# A minibinder interface with a GIY-YIG nuclease family protein

The target is a GIY-YIG nuclease family protein from Actinomycetes.

Target sequence: MTASISITVLEVAEFASALRHHFGTAQTWRHGTPPAAPGVYVWATKGAVLYIGSAASLADRLAGYHGWITRYNPEERWEVSVIHMLKTHGANVCWLPTVDHPDALLLESRLIEWHRAKVGVAPVVVGWEAKRKSRRAAAEAWARNLWNDEQPPLGESQEDGHWPDIGRVA

Starting minibinder: MTKEQFLFIFKLYLEFLKAMMKELEKNPDEDDEDQKEFLEKIQSFKQNFQKFIKKNKEKVDLIQ

The predicted pose of the binder on its target:
């Protein structure tokens, strides 16, 4: 009966370890009206994280998405059509502020690569404006090392599977 | 991942790819650096989609 189907999506709670290590303290995703501050946001529905992004102002970015949904022609920009698809499928957003915009960009890359390292694929919606190539490589190494460091010694885990071994990076 | 989640995500991949291809058609200048970068993102997205299908092949087979 044991099907070898790997988990290929994450729920927002499964980022807790990555958030704790990035911030140095435990973090809880926030909902509702975001502040005019830099940070990251996540769109998720049906137990799956679909989109991870960042903004110099969470308030401006998320208000902009609302405006796109209500007033803008989605065929004019692909980002608008992405947001329409998310809303059509019932996705909700949560967010976390960061100390500044560069930190939001770094965290965004780290969360995307945490998702990729843990389940083998990035979230479905990954925009090119969300990360730069140099941050991508560093975030991948960070996520891989963190995951390897958190693997329990053999025989102590309740889980039968391990995150695929993609190599060790210092 | 449930069969329902798989079919949902599979559909999103197709819809997202469709949206990206429509955006690519808006600027036909293949020598433009921004268009080259966007095309690289589309290729990376296609590779991600292929990995998603491969990792879920057993679940897809069970669906049929």
């Amino acid at each position: 009966m044991t099907a070898s189907i790997s988990i290929t999506v994450l729920e927002v709670a499964e980022f807790a370890s990555a958030l704790r290590h990035h911030f140095g303290t435990a973090q809880t995703w926030r909902h509702g009206t975001p502040p005019a501050a830099p940070g990251v946001y996540v769109w998720a529905t049906k137990g799956a994280v679909l989109y991870i992004g960042s903004a110099a102002s969470l308030a401006d970015r998320l208000a902009g998405y609302h405006g796109w949904i209500t007033r803008y022609n989605p065929e004019e920009r692909w980002e608008v059509s992405v947001i329409h698809m998310l809303k059509t499928h019932g996705a909700n957003v949560c967010w976390l502020p960061t100390v500044d915009h560069p930190d939001a960009l770094l965290l965004e890359s780290r969360l995307i690569e945490w998702h990729r390292a843990k389940v083998g694929v990035a979230p479905v919606v990954v925009g090119w404006e969300a990360k730069r190539k140099s941050r991508r490589a560093a975030a991948e190494a960070w996520a891989r090392n963190l995951w390897n460091d958190e693997q329990p010694p053999l025989g102590e885990s309740q889980e039968d599977g391990h995150w695929p071994d993609i190599g060790r990076v210092a | 991942m449930t069969k329902e989640q798989f079919l949902f995500i599979f559909k999103l991949y197709l819809e997202f790819l469709k949206a990206m291809m429509k955006e690519l058609e808006k600027n036909p200048d293949e020598d433009d650096e921004d268009q080259k970068e966007f095309l690289e993102k589309i290729q990376s997205f296609k590779q991600n989609f292929q990995k998603f299908i491969k990792k879920n092949k057993e679940k897809v087979d069970l669906i049929q």

Every structure and outcome described here is a computed prediction, and no binding was measured.

## The first helix, from target Trp78 to Leu50

The binder substitution E23D is expected to reduce affinity, so the starting design remains the incumbent. Glu23, on the binder's first helix, rests against target Trp78, whereas the Asp23 variant cannot be placed on the target with confidence. Aspartate keeps the charge but is one methylene shorter, which suggests that reach toward the indole ring matters here.

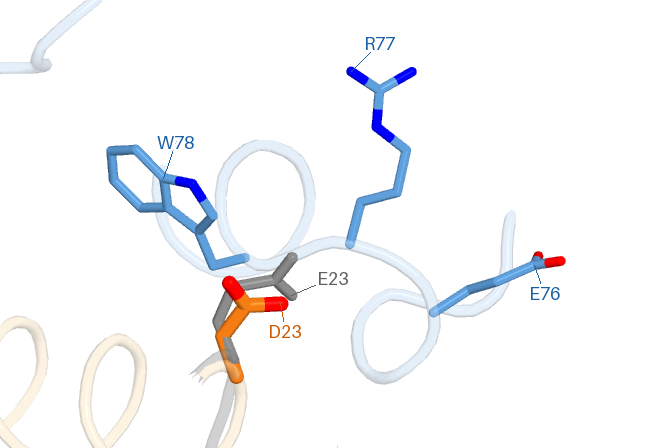
E23D, laid onto the earlier pose near target Glu76, Arg77 and Trp78, with the old side chain gray, the new one orange and target residues blue. Each close-up shows one of several predicted models, with close polar atoms joined by dashes; the text follows the consensus of the predictions, so the two can differ.

F16M is strongly favored by the calculation and becomes the incumbent. Binder Phe16 touches target Trp78, Val82 and Val125; methionine keeps both valines and exchanges Trp78 for Met85. Nearby, binder Glu15 gains a hydrogen bond to target His89, and binder Glu23 gains one to the Trp78 backbone. Some outlying contacts disappear, including the hydrogen bond from binder Asn56 to target Thr8. A flexible thioether may fit this nonpolar patch better than a rigid ring, letting the helix settle.

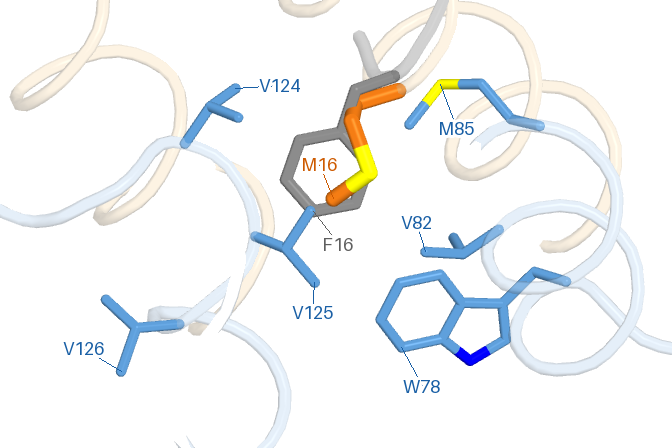
F16M among target Trp78, Val82, Met85 and Val125.

L12A ranks far worse and is dropped. Binder Leu12 sits among target Leu50, Met85, His89 and Val124, and with alanine no reliable arrangement of the complex emerges. A methyl group cannot fill the space that leucine occupies, so the substitution probably removes a hydrophobic anchor.

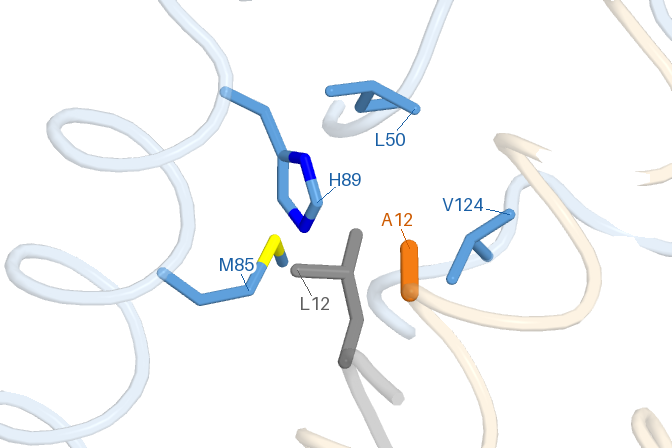
L12A with target Leu50, Met85, His89 and Val124.

## The second helix and the target loop around Val121

K51R leaves the ranking about where it was, and the incumbent stands. Binder Lys51 only grazes target Gly120 and Val121. Arginine lies more fully against Val121, but it also brings its positive charge near target Arg116, and the binder shifts position. The added packing and the repulsion may offset each other.

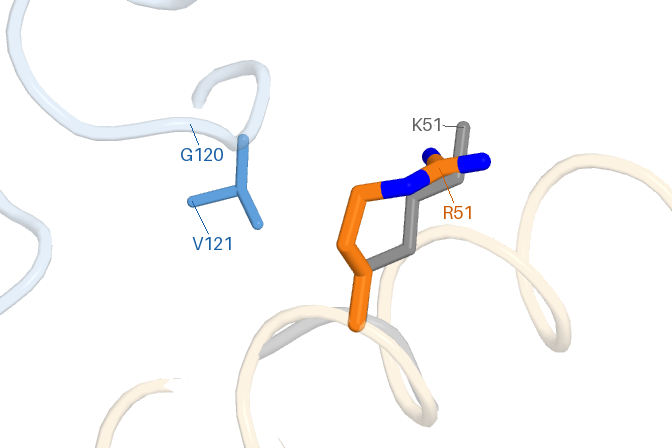
K51R beside target Gly120 and Val121.

The calculation is also indifferent to N48Q, which is not carried forward. Binder Asn48 contacts target Val121 and forms a hydrogen bond with the backbone of Ala122. Glutamine preserves both and adds packing against Ala122. Elsewhere, binder Lys51 closes on Val121, and binder Asn56 recovers its bond to target Thr8. The loop appears to accept an amide of either length.

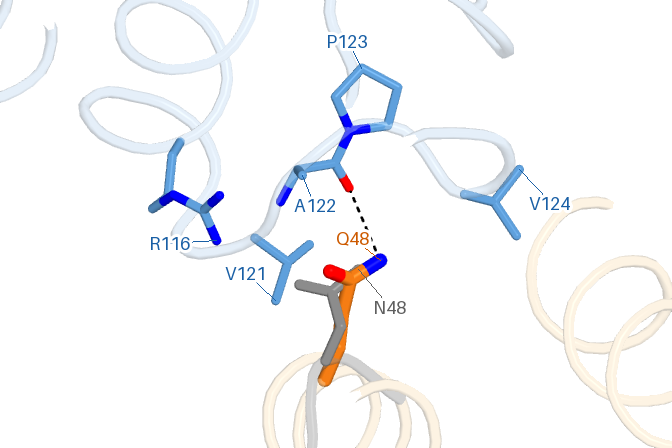
N48Q with target Arg116, Val121, Ala122, Pro123 and Val124.

At the same position, N48I is expected to hurt severely, and asparagine stays. Where Asn48 engages target Val121 and Ala122, the isoleucine variant yields no trustworthy pose. Its branched hydrocarbon side chain cannot form a hydrogen bond. Together with the tolerance of glutamine, this suggests that the exposed backbone of the loop needs a polar partner.

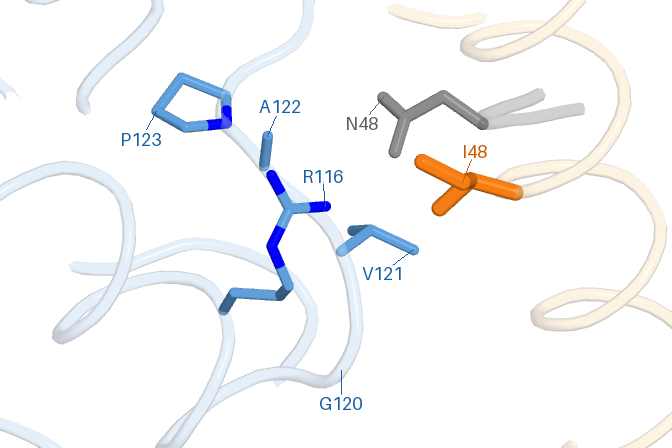
N48I, laid onto the earlier pose near target Val121, Ala122 and Pro123.

F52L is strongly disfavored by the calculation and is set aside. Binder Phe52 lies against target Thr8, while leucine contacts Val121 instead. The backbone of target Ala122 loses its hydrogen bond to binder Asn48 and acquires one from binder Tyr13. The larger ring may hold the second helix where Asn48 can engage the loop, an arrangement that the new contacts apparently do not replace.

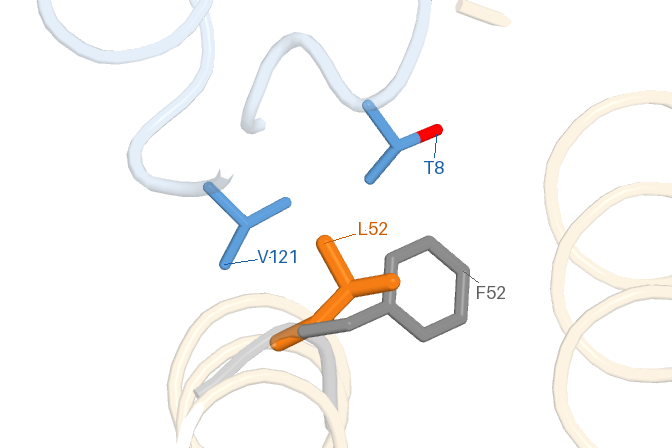
F52L with target Thr8 and Val121.

## The target helix bearing Met85 and His89

Back on the binder's first helix, E15M is expected to reduce affinity sharply and is not kept. Glu15 lies along target Met85 and forms a hydrogen bond with His89. Methionine retains only the Met85 contact. Binder Phe8 also parts from target Lys46, and binder Leu12 from His89. The carboxylate's bond to histidine seems to help position this stretch of helix.

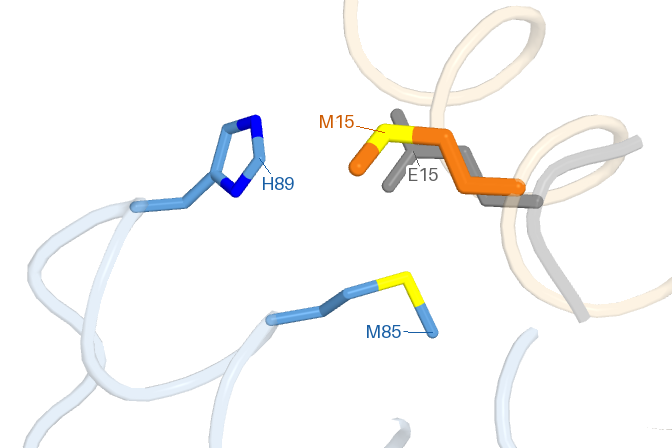
E15M beside target Met85 and His89.

The conservative substitution E15D ranks worse than the incumbent, so glutamate remains. Aspartate still touches target Met85 but makes no bond to His89. Binder Glu23 and Lys26 lose hydrogen bonds to the backbones of target Trp78 and Glu76, respectively, although binder Lys41 gains contact with target Trp128. Both replacements at position 15 forfeit the histidine bond, which implies that glutamate's length matters along with its acidic tip.

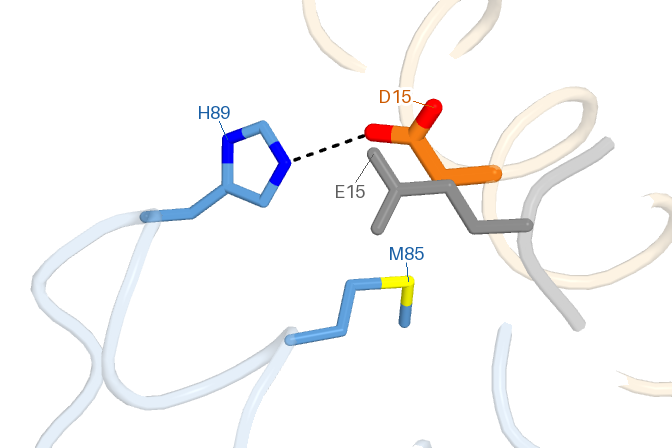
E15D beside target Met85 and His89.

A19I is expected to enhance affinity, and it joins F16M in the incumbent. Binder Ala19 scarcely reaches target Trp78 and Ser81, whereas isoleucine fits against both and extends to Val82 and Met85. Binder Lys51 also gains contact with target Val121. The bonds from binder Glu23 and Lys26 to the target backbone are lost, but filling this largely nonpolar gap between helices appears to outweigh them.

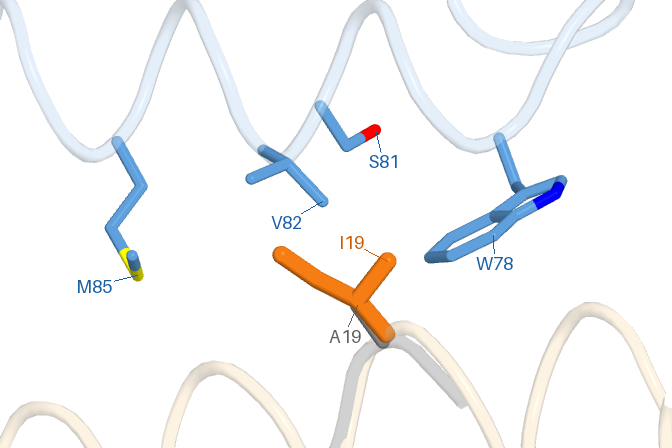
A19I among target Trp78, Ser81, Val82 and Met85.

## The third helix and the target's N-terminal segment

The calculation favors K59F, which is carried forward with F16M and A19I. Binder Lys59 touches target Ile7, yet phenylalanine has no persistent contact with the target. The gains lie elsewhere: the backbones of binder Met1 and target Ser6 form a hydrogen bond, binder Gln5 bonds to the backbone of target Lys46, and binder Phe8 meets target Leu50. The effect is presumably indirect, and the contacts do not show how it arises.

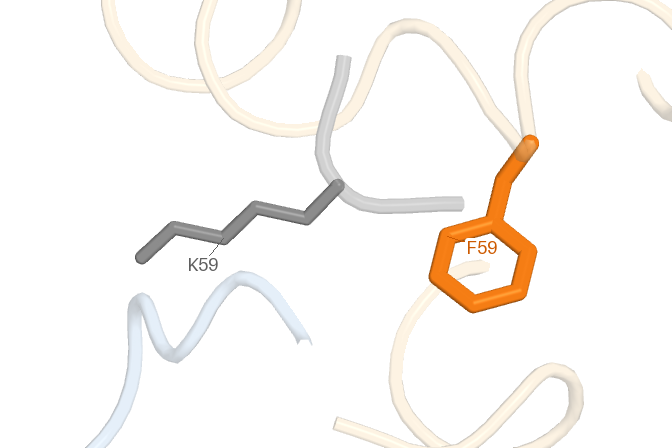
K59F, with the old binder laid onto the new pose and no target residue close enough to be drawn.

## The contact with target Val124

Y13K is expected to hurt and is not adopted. Tyrosine and lysine at binder position 13 both touch target Val124, but the surrounding interface changes. Binder Met16 leaves target Val125, binder Ile19 leaves target Trp78, and binder Gln5 loses its bond to target Lys46. New contacts, including a salt bridge from binder Lys26 to target Glu75, do not compensate. A charge beside the nonpolar valine is a plausible cost.

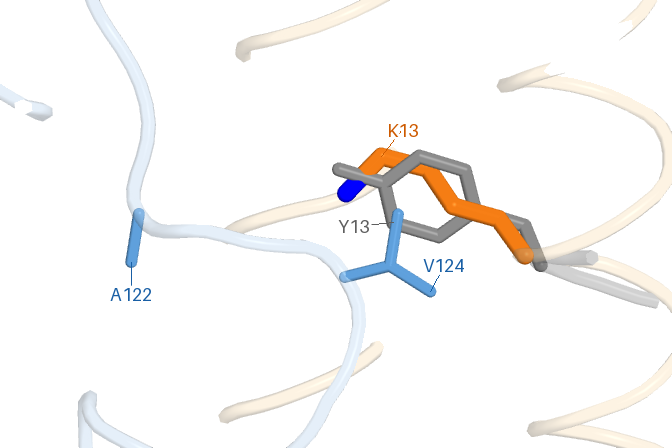
Y13K near target Ala122 and Val124.

Y13M ranks about level with the incumbent, which keeps its tyrosine. Methionine also holds the contact with target Val124, while others are traded: binder Ile19, for example, replaces binder Met16 against target Met85. The Gln5 bond is lost here too, so that loss alone is unlikely to explain the lysine result. Position 13 seems to want uncharged bulk, with or without a ring.

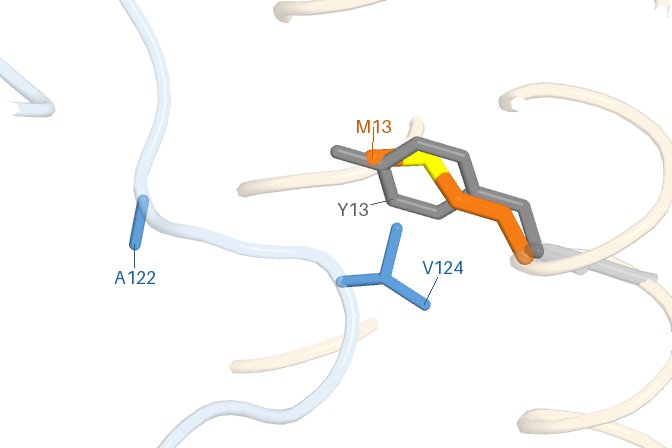
Y13M near target Ala122 and Val124.

## Around target Trp128 and Trp78

K41L makes little difference to predicted affinity, and lysine is retained. Binder Lys41, on the second helix, leans on target Trp128; leucine does the same and also reaches Trp78 and Gly127. The hydrocarbon stem of lysine may already supply the packing that is useful here.

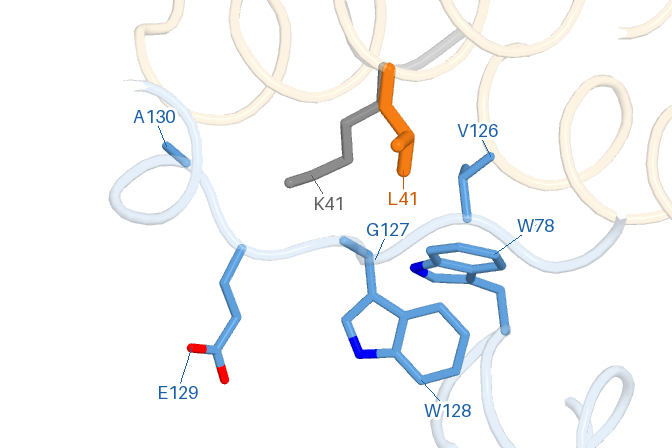
K41L with target Trp78, Gly127, Trp128 and neighboring residues.

E37Q is neutral in the calculation and is left out. Neither glutamate nor glutamine at this second-helix position has a lasting contact with the target, so removing the charge presumably disturbs little.

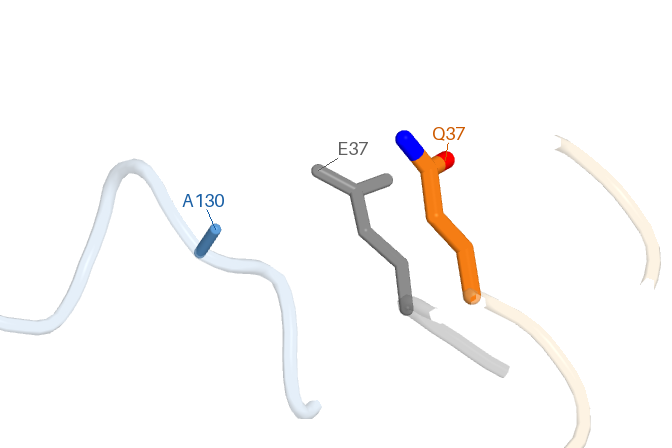
E37Q with target Ala130.

With K26L the ranking again hardly moves, and the incumbent is unchanged. Binder Lys26, on the first helix, only brushes target Glu75, and leucine finds no consistent partner. The opposite charges appear too loosely associated to contribute much.

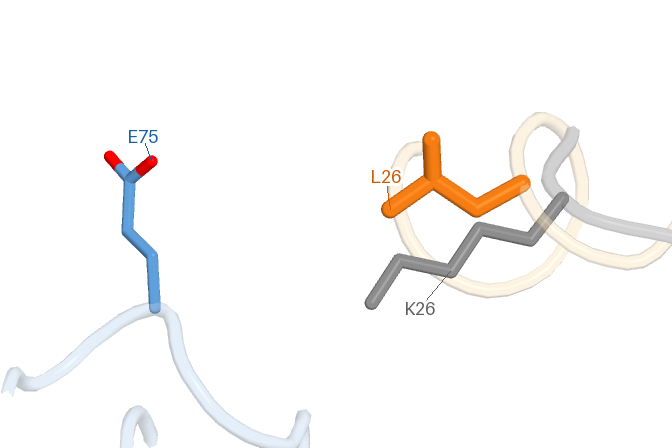
K26L with target Glu75.

E23H is expected neither to help nor to hurt, so the binder keeps Glu23. Histidine rests on target Trp78 as glutamate does. Around it, binder Lys41 gains contact with that ring, binder Met20 loses it, and binder Ile19 reaches target Met85. Read alongside E23D, which was made in an earlier background, this suggests that contact with the tryptophan matters more than negative charge.

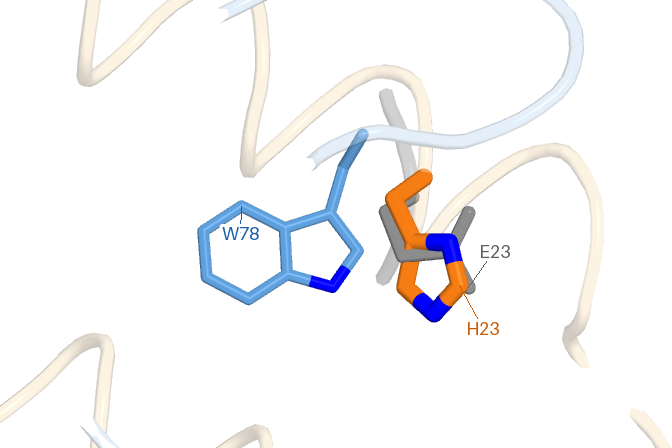
E23H beside target Trp78.

I19W ranks far worse, and isoleucine stays. Binder Ile19 fits against target Trp78, Ser81 and Val82, of which tryptophan keeps only Ser81. Farther along, binder Met1 and Gln5 lose their bonds to the target backbone, and binder Lys11 leaves target His89. Alanine seems to underfill this space, while an indole probably overfills it and displaces the helix.

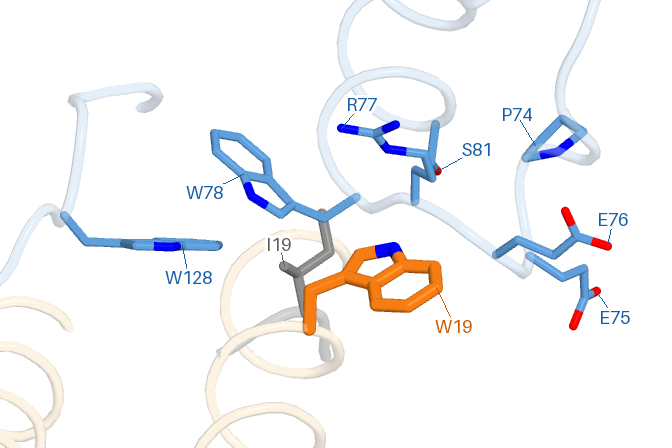
I19W, with the old binder laid onto the new pose, near target Glu75, Trp78, Ser81 and Trp128.

## The interface as a whole

The best design in the series carries F16M, A19I and K59F. It ranks far better than the starting design, and its interface is predicted with confidence.

Final sequence: MTKEQFLFIFKLYLEMLKIMMKELEKNPDEDDEDQKEFLEKIQSFKQNFQKFIKKNKEFVDLIQ

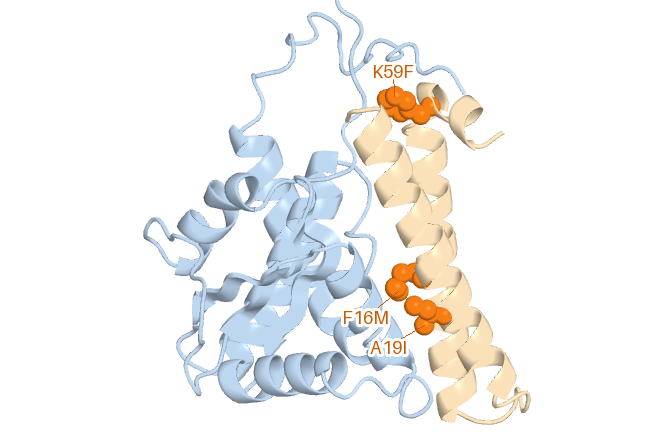
The final complex, with the target pale blue, the binder pale orange and the side chains introduced by F16M, A19I and K59F as orange spheres.

The predictions favor a first helix with closely fitted nonpolar side chains. Binder Phe8 and Leu12 cover the region around target Leu50 and His89, a flexible Met16 lies against target Val82, Met85 and Val125, and a medium-sized Ile19 sits beside target Trp78. Binder position 13 suits a large uncharged residue, and position 23 one that reaches Trp78. Beyond this helix, the calculation prefers phenylalanine at 52, against target Thr8, and at 59, where it has no steady partner on the target.

The favored polar contacts are specific: glutamate at binder position 15 for target His89, and an amide at 48 for the backbone of target Ala122. The substitutions tried at binder positions 26, 37, 41 and 51 change little, even where they add contacts. The predictions argue against shortening the side chains at 12, 15, 23 or 52, making 15 or 48 nonpolar, placing lysine at 13, or crowding position 19 with tryptophan.